The target is citrate lyase acyl carrier protein from Bacillota.

Target sequence: MEIKKAAVAGTMESSDVYVEIKPASDIAVQIESVVAQQFGEEIERVVRQVLEENGVKGAHVSLNDKGAVECVIRARVETAIRRGEGERDQ

Starting nanobody, numbered sequentially along its chain: EVQLVESGGGLVQPGGSLRLSCAASGFTFDDYAMAWYRQAPGKGRELVAGIFTLGATDYADSVKGRFTISRDNAKNTLYLQMNSLRPEDTAVYYCAAMKYFYTFDEDYFDYWGQGTLVTVSS

The two are predicted to dock like this:
């Protein structure tokens, strides 16, 4: 899948994660999380896994996590990927 | 109460520059995507530029390379730097804010400013 435009998913609310994705030539992940010191590596691993599973070869992904559980993180990243792949349904 | 207050509009010569500002209050600025729209006389309102909370941007093709959208979340302020202005940039420019939507579609914006007039004329 190719990321063609900036896109977002999720919210900045408690127990959610806000995800921004944009086109890039490489993969970069930037994470801000209320639990970053303890779980930042796990969060990044999950994000990179979702990118790989969806065949994304170029994207910069930024997250602001307010304590989302892993399944929410995966869902928001997947949604951001789909939104960034296509601008709108024609 | 929510307020979006634009400033910085005015009369400028073709090729000139202006910087628009939008001061926001009454909501959590960091939770909102922000955009500039413009409306020329007799025309529909169109997206100029949008910026998401963590800084990802989108621009109308007609302004790419000339305009730069930015935001200062600490000051609750949205900016539009407009360079190389042309007569066709003449319009009322509106600041707008939306939450929970992933595209800069006019119908999804929750809050709008009253607009600031930009006139580009000899």
């Amino acid at each position: 899948m190719e990321i063609k435009k900036a896109a977002v998913a999720g919210t900045m609310e408690s127990s959610d994660v806000y995800v921004e994705i944009k086109p890039a030539s490489d993969i970069a992940v930037q994470i801000e999380s209320v639990v970053a010191q303890q779980f930042g590596e796990e969060i990044e691993r999950v994000v990179r896994q979702v990118l790989e599973e969806n065949g994304v070869k170029g994207a910069h992904v930024s997250l602001n996590d307010k304590g989302a559980v892993e399944c929410v993180i995966r869902a928001r990243v997947e949604t951001a990927i789909r939104r960034g792949e296509g601008e709108r349904d024609q | 109460e929510v307020q979006l207050v634009e400033s910085g509009g005015g009369l400028v010569q073709p090729g000139g520059s202006l910087r628009l500002s939008c001061a926001a209050s009454g909501f959590t600025f960091d939770d909102y995507a922000m955009a500039w729209y413009r409306q020329a006389p007799g025309k529909g309102r169109e997206l100029v530029a949008g910026i998401f909370t963590l800084g990802a941007t989108d621009y109308a093709d007609s302004v790419k390379g000339r305009f730069t959208i930015s935001r200062d979340n600490a000051k609750n302020t949205l900016y539009l730097q407009m360079n190389s202005l042309r007569p066709e940039d003449t319009a009322v420019y509106y600041c707008a804010a939306m939450k929970y939507f992933y595209t800069f579609d006019e119908d999804y914006f929750d809050y709008w400013g009253q607009g600031t007039l930009v006139t580009v004329s000899s």

All structures and binding effects described here are computed, not measured.

Would the L54N variant outcompete the starting nanobody for the target? No, it is predicted to lose by a wide margin. Leu54, in the binder's CDR2 loop, rests against the target's strand residues Tyr18, Glu20, Ser62 and Leu63, and its backbone hydrogen-bonds to Glu20. With asparagine, the binder has no reliable placement. The two side chains are similar in size, which suggests that leucine's nonpolar character matters.

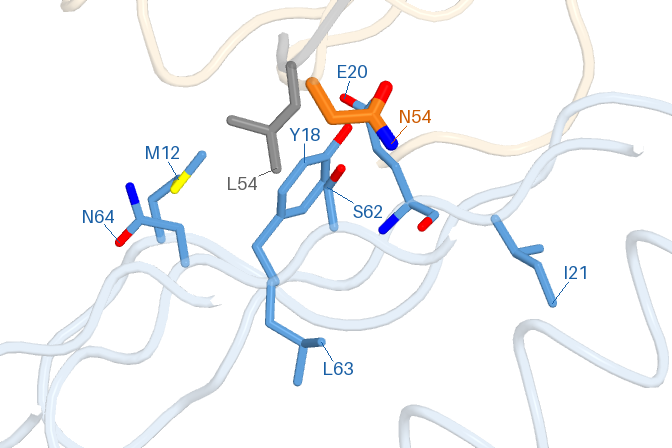
L54N laid onto the starting pose, with the old side chain gray, the new one orange, and target residues including Tyr18, Glu20 and Ser62 blue. These views use one predicted model apiece and draw its polar contacts as dashes; the text follows the consensus of the predictions, so the two can differ.

Is the binder improved by D31M+D58E? It appears not; predicted binding worsens. The binder's Asp31 in CDR1 only grazes target Met12, as Asp58 in CDR2 does target Lys5. The new complex is too uncertain to show which swap is responsible.

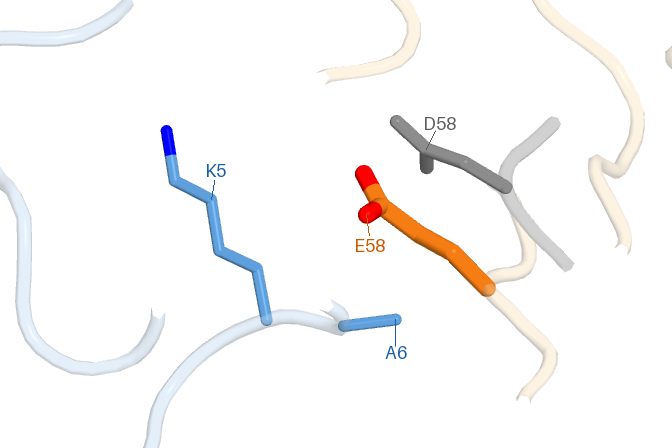
D58E beside target Lys5 and Ala6.

Does G55R+D58Y strengthen the binder's modelled hold on the target? No, the predicted hold gets weaker. Binder Gly55 hydrogen-bonds to target Glu20 through its backbone, while Asp58 lies at the edge of the interface. Both swaps add bulk that CDR2 may struggle to fit, but there is no dependable pose to confirm this.

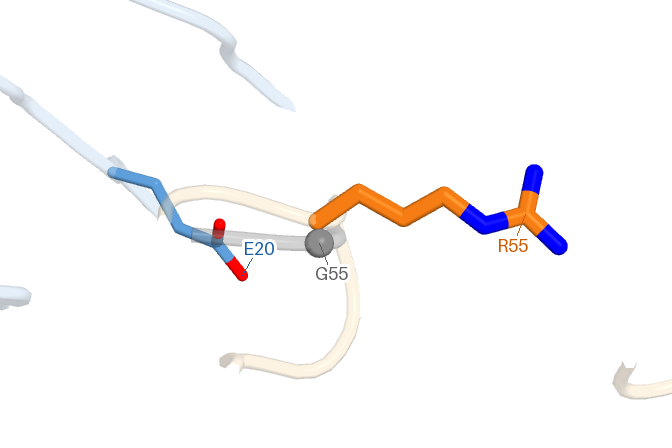
G55R beside target Glu20.

Does Y100G enhance predicted binding? Yes, it does. Tyr100 in the binder's CDR3 only brushes target Glu13, and glycine makes no lasting contact, so the contacts do not explain the gain. Removing the ring may let the loop settle more easily. This design becomes the parent sequence, on which further swaps are made and against which they are judged.

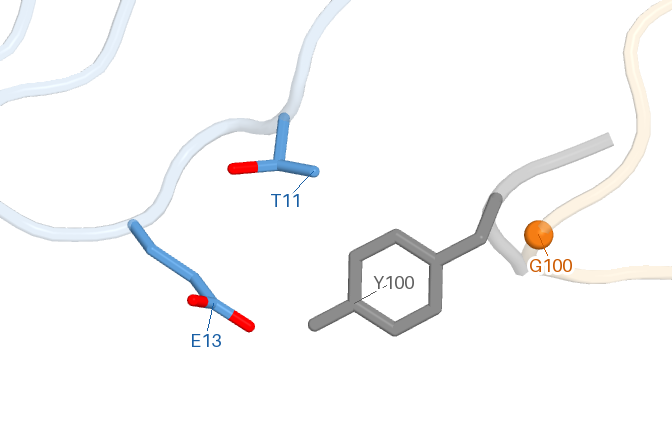
Y100G near target Thr11 and Glu13.

Would the D31M variant outcompete the parent sequence? Plausibly not; they look evenly matched in the prediction. Neither aspartate nor methionine at this CDR1 position steadily engages the target, and the swap is not kept. This hints that D58E caused the earlier pair's loss, although the parent sequence has changed since then.

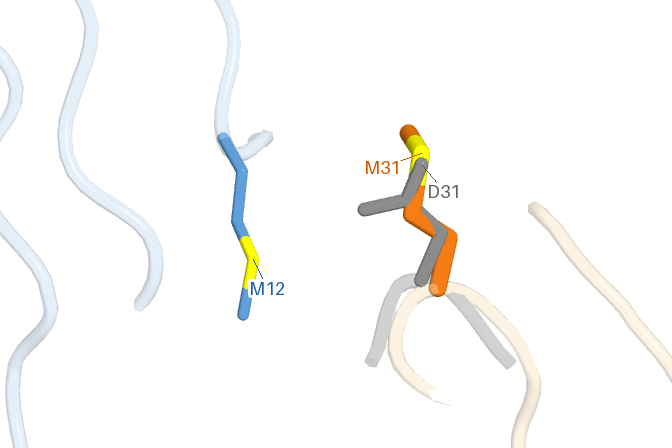
D31M near target Met12.

Is the binder improved by D30Y+L54H? It appears not; computed binding worsens greatly, and the pose becomes uncertain. Binder Asp30 in CDR1 has no steady partner, whereas Leu54 lies against the target's strands. Histidine's polar ring is therefore the likelier cause, though the swaps are not tested separately.

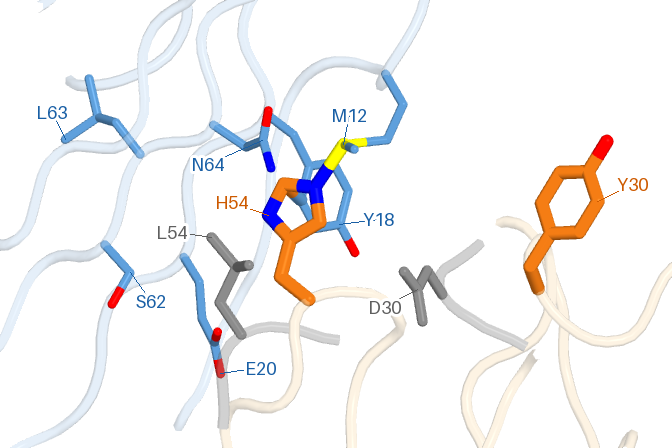
D30Y+L54H, with target residues including Met12, Tyr18 and Glu20.

Does T53R strengthen the predicted grip on the target? Yes, by a large margin. Like threonine, arginine at this CDR2 position lies against target Met12 and Tyr18 and makes a backbone hydrogen bond to Glu20. The new contacts arise nearby: binder Leu54 now reaches target Met12 and Asn64, and binder Asp58 meets target Lys5. Arginine's long side chain may cover the methionine and the aromatic ring better, seating the whole loop more closely. T53R joins the parent sequence.

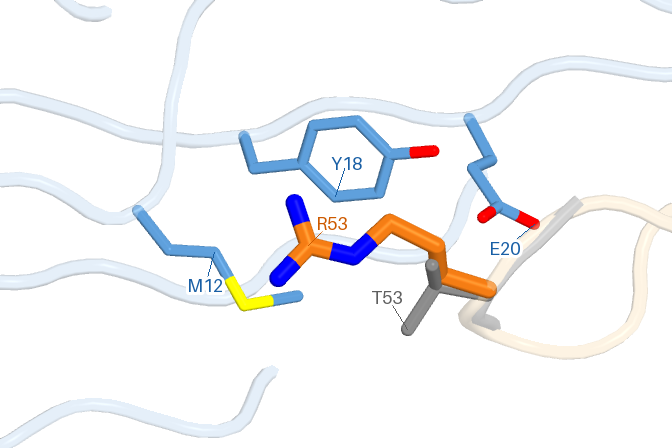
T53R with target Met12, Tyr18 and Glu20.

Does L54F+G55Y enhance modelled binding? No, it reduces it sharply. Binder Phe54 loses leucine's contacts with target Ser62 and Leu63, while binder Tyr55 reaches target Lys22, Gln30 and Ser62. The backbone bonds to target Glu20 survive, and binder Asp105 gains a salt bridge to target Arg88. These additions apparently cannot make up for a poorer fit of the adjacent rings.

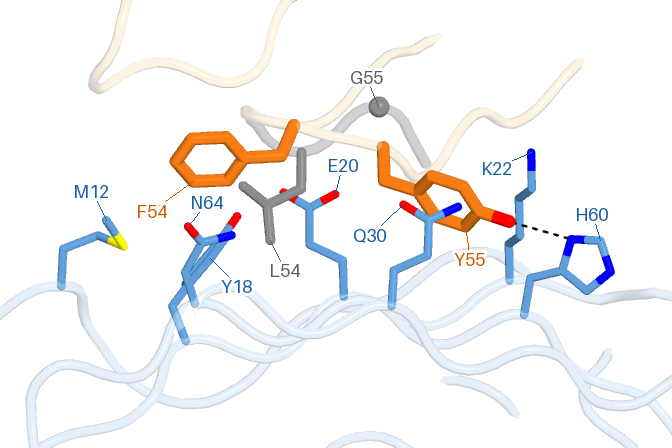
L54F+G55Y among target residues including Tyr18, Glu20, Lys22 and Gln30.

Would the G55N variant outcompete the parent sequence? Plausibly not; their predicted binding is about equal. Binder Asn55 keeps the bond to target Glu20, which needs only the backbone, so glycine is not essential here. The salt bridge from binder Asp105 to target Arg88 appears again without a net benefit. The parent sequence keeps Gly55.

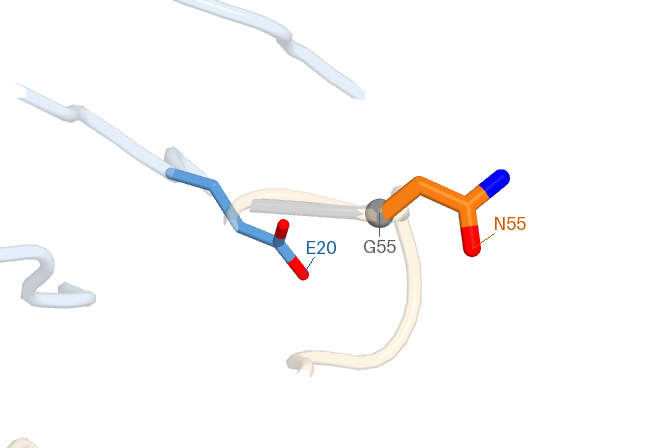
G55N beside target Glu20.

Is the binder improved by F52L+Y102A? It appears not; predicted binding is far worse. Binder Phe52 in CDR2 covers target Ala6, Ala7, Val8 and Glu20, but leucine misses the alanines. Binder Tyr102 in CDR3 leans on target Val8 and the helix residue Arg83, and shares a backbone-to-backbone hydrogen bond with Val8. Alanine keeps none of this, although binder Phe101 now touches Val8. Either lost ring could account for the drop.

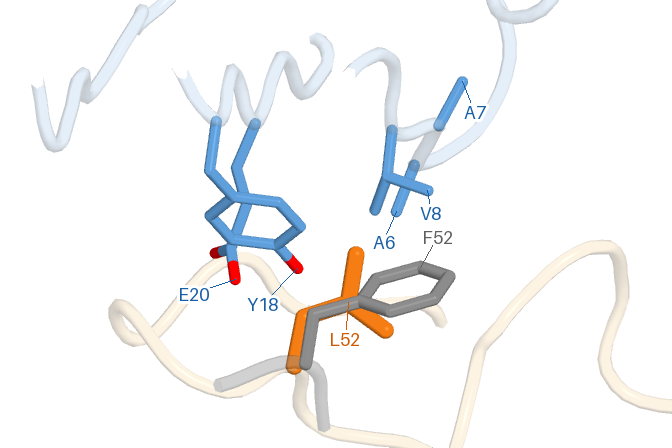
F52L with target Ala6, Ala7, Val8, Tyr18 and Glu20.

Does L54Y+G55Y strengthen the computed hold on the target? No, it becomes much weaker. In the parent sequence, Leu54 fits against the target's strands, and both it and Gly55 bond to target Glu20 through the backbone. The paired tyrosines give no trustworthy pose, again suggesting that this stretch of CDR2 accommodates rings poorly.

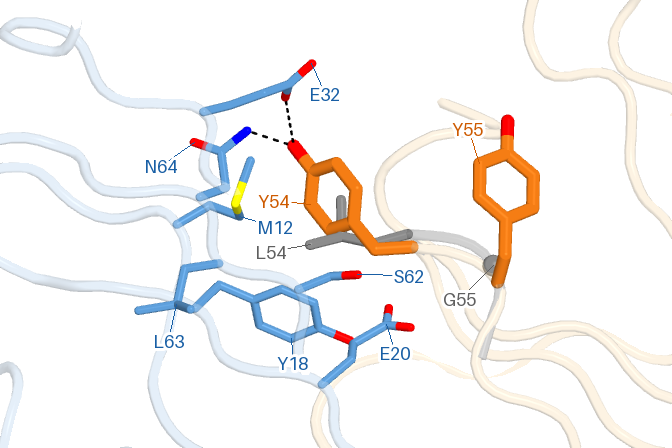
L54Y+G55Y near target residues including Tyr18, Glu20 and Ser62.

Does F52N+Y102N enhance predicted binding? No, it reduces it greatly, and the binder cannot be placed with confidence. The binder's Phe52 and Tyr102 both touch target Val8. Small polar amides are probably poor substitutes on this nonpolar surface, though each swap's share is unknown.

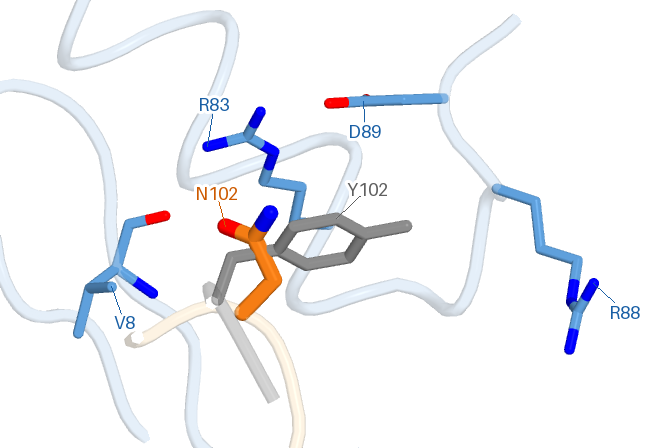
Y102N laid onto the parent sequence's pose, with target Val8, Arg83, Arg88 and Asp89.

Would the D30S+Y108D variant outcompete the parent sequence? No, it is expected to lose. Neither binder position, 30 in CDR1 or 108 in CDR3, has a steady target contact before or after, so the contacts offer no explanation. An indirect effect on loop shape is possible.

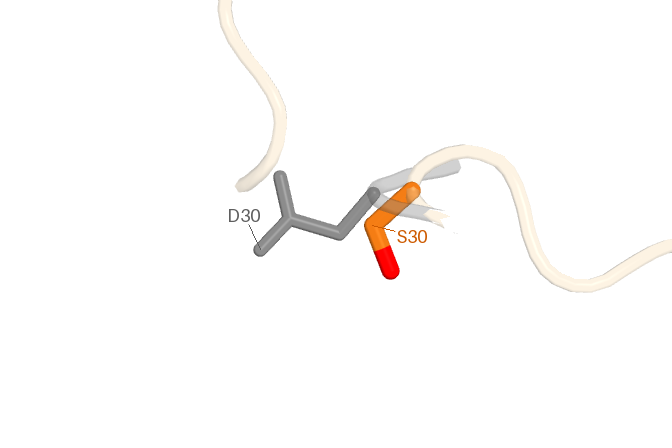
D30S, with no target residue close enough to be drawn.

Is the binder improved by R53V+Y102D? It appears not; modelled binding falls steeply. Binder Val53 keeps arginine's partners, but Leu54 loses target Met12 and Asp58 loses target Lys5 and Ala6. Binder Asp102 forms a salt bridge with target Arg83 while giving up tyrosine's packing and backbone bond at target Val8. The charge pair seems too little to offset losses in both loops.

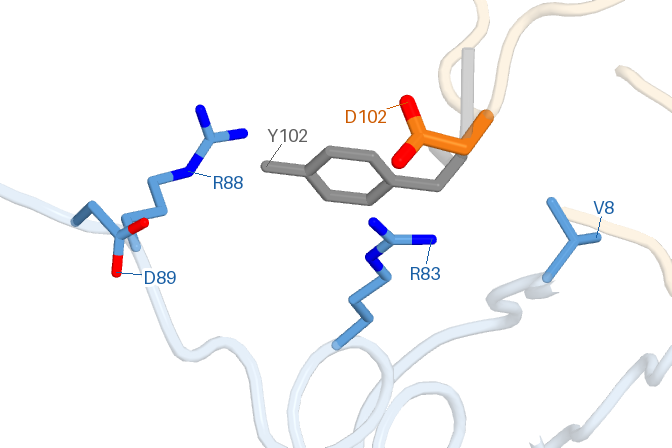
Y102D with target Val8, Arg83, Arg88 and Asp89.

Does L54K strengthen the predicted hold on the target? No, it weakens it severely, leaving no convincing pose. Lysine might seem a natural partner for target Glu20, but binder Leu54 bonds to that residue through its backbone, with its side chain tucked among target Met12, Tyr18 and Leu63. Burying a charge there is probably costly.

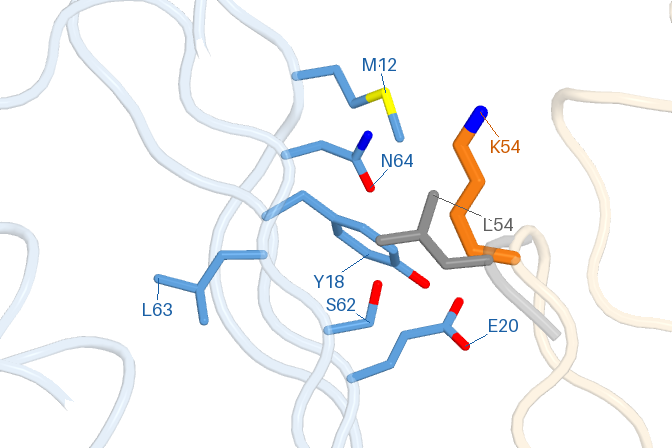
L54K among target residues including Met12, Tyr18, Glu20 and Leu63.

Does F52Y+R53N enhance computed binding? No, it reduces it a great deal. Binder Tyr52, with its added hydroxyl, no longer touches target Ala7. Binder Asn53 keeps arginine's partners, yet the neighboring contacts that arrived with T53R disappear. This fits the idea that arginine seats CDR2, although F52Y may also contribute.

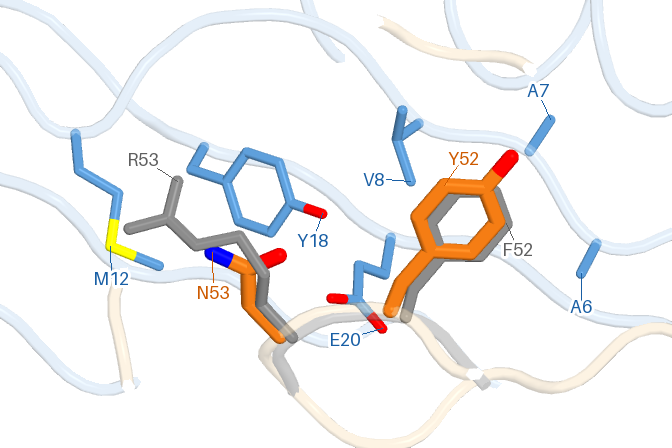
F52Y+R53N with target residues including Ala7, Val8, Met12 and Tyr18.

Would the D31T+T103V variant outcompete the parent sequence? Yes, it is predicted to. Binder position 31 still has no steady partner. In CDR3, Val103 keeps threonine's contact with target Lys5 and adds target Ala7, while binder Phe101 and Asp105 engage target Arg88 through packing and a salt bridge, respectively. Trading a hydroxyl for a methyl plausibly suits the alanine, but neither swap is tested alone. Both enter the parent sequence.

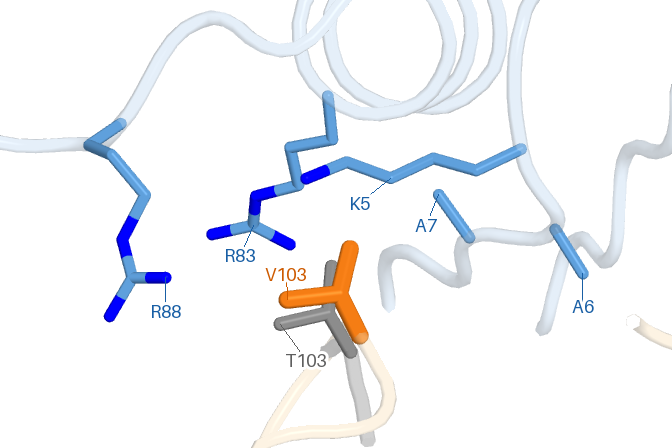
T103V with target Lys5, Ala6, Ala7, Arg83 and Arg88.

Is the binder improved by R53Y+D58Y? It appears not; predicted binding is much worse. In the parent sequence, Arg53 lies along target Met12 and Tyr18, and Asp58 touches target Lys5 and Ala6. Rigid rings may disturb either site, but the new pose is too doubtful to say which.

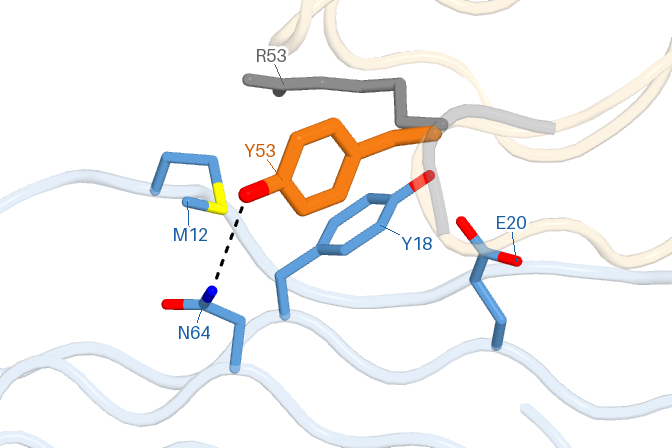
R53Y near target Met12, Tyr18, Glu20 and Asn64.

Does V103E strengthen the modelled grip on the target? No, it becomes far weaker. Binder Glu103 makes a salt bridge with target Lys5 but loses target Ala7. Elsewhere, the binder's Leu54, Asp58 and Phe101 lose target Asn64, Ala6 and Arg88, respectively. A compact nonpolar side chain appears to be worth more here than a charge pair, and Val103 stays.

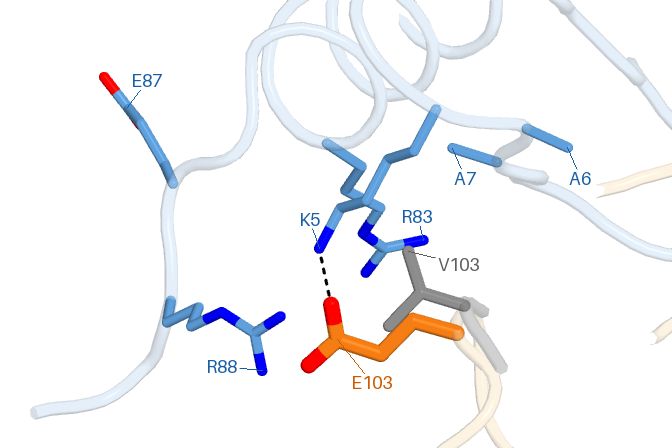
V103E with target residues including Lys5, Ala7 and Arg88.

The best design overall carries D31T+T53R+Y100G+T103V. It is predicted to bind far better than the starting nanobody, and its interface is modelled with confidence.

Final sequence: EVQLVESGGGLVQPGGSLRLSCAASGFTFDTYAMAWYRQAPGKGRELVAGIFRLGATDYADSVKGRFTISRDNAKNTLYLQMNSLRPEDTAVYYCAAMKGFYVFDEDYFDYWGQGTLVTVSS

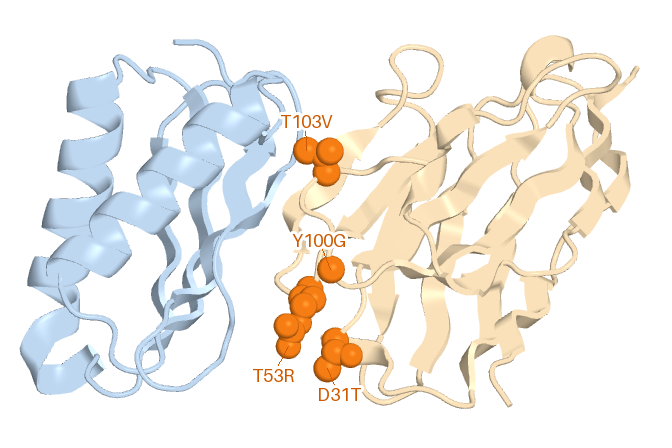
The whole final complex, with the target pale blue, the binder pale orange and the side chains that differ from the start as orange spheres.

The predictions favor a binder whose CDR2 lies against the target's strands, with the backbone of binder residues 53 to 56 hydrogen-bonding to target Glu20. Among the side chains tried, they prefer phenylalanine at 52 over target Ala6, Ala7 and Val8, arginine at 53 along target Met12 and Tyr18, and leucine at 54 reaching target Ser62, Leu63 and Asn64. Position 55 accepts glycine or asparagine, and aspartate is the safest choice at 58.

In CDR3, they favor glycine over tyrosine at 100, tyrosine at 102 against target Val8 and Arg83, and a small nonpolar valine at 103 beside target Lys5 and Ala7, with binder Phe101 and Asp105 meeting target Arg88. The preferences at 52, 58 and 102 rest on paired swaps and are less certain. The predictions argue against polar, charged or aromatic replacements for binder Leu54, against bulky residues at 55, and against giving up close packing at 102 or 103 for a salt bridge.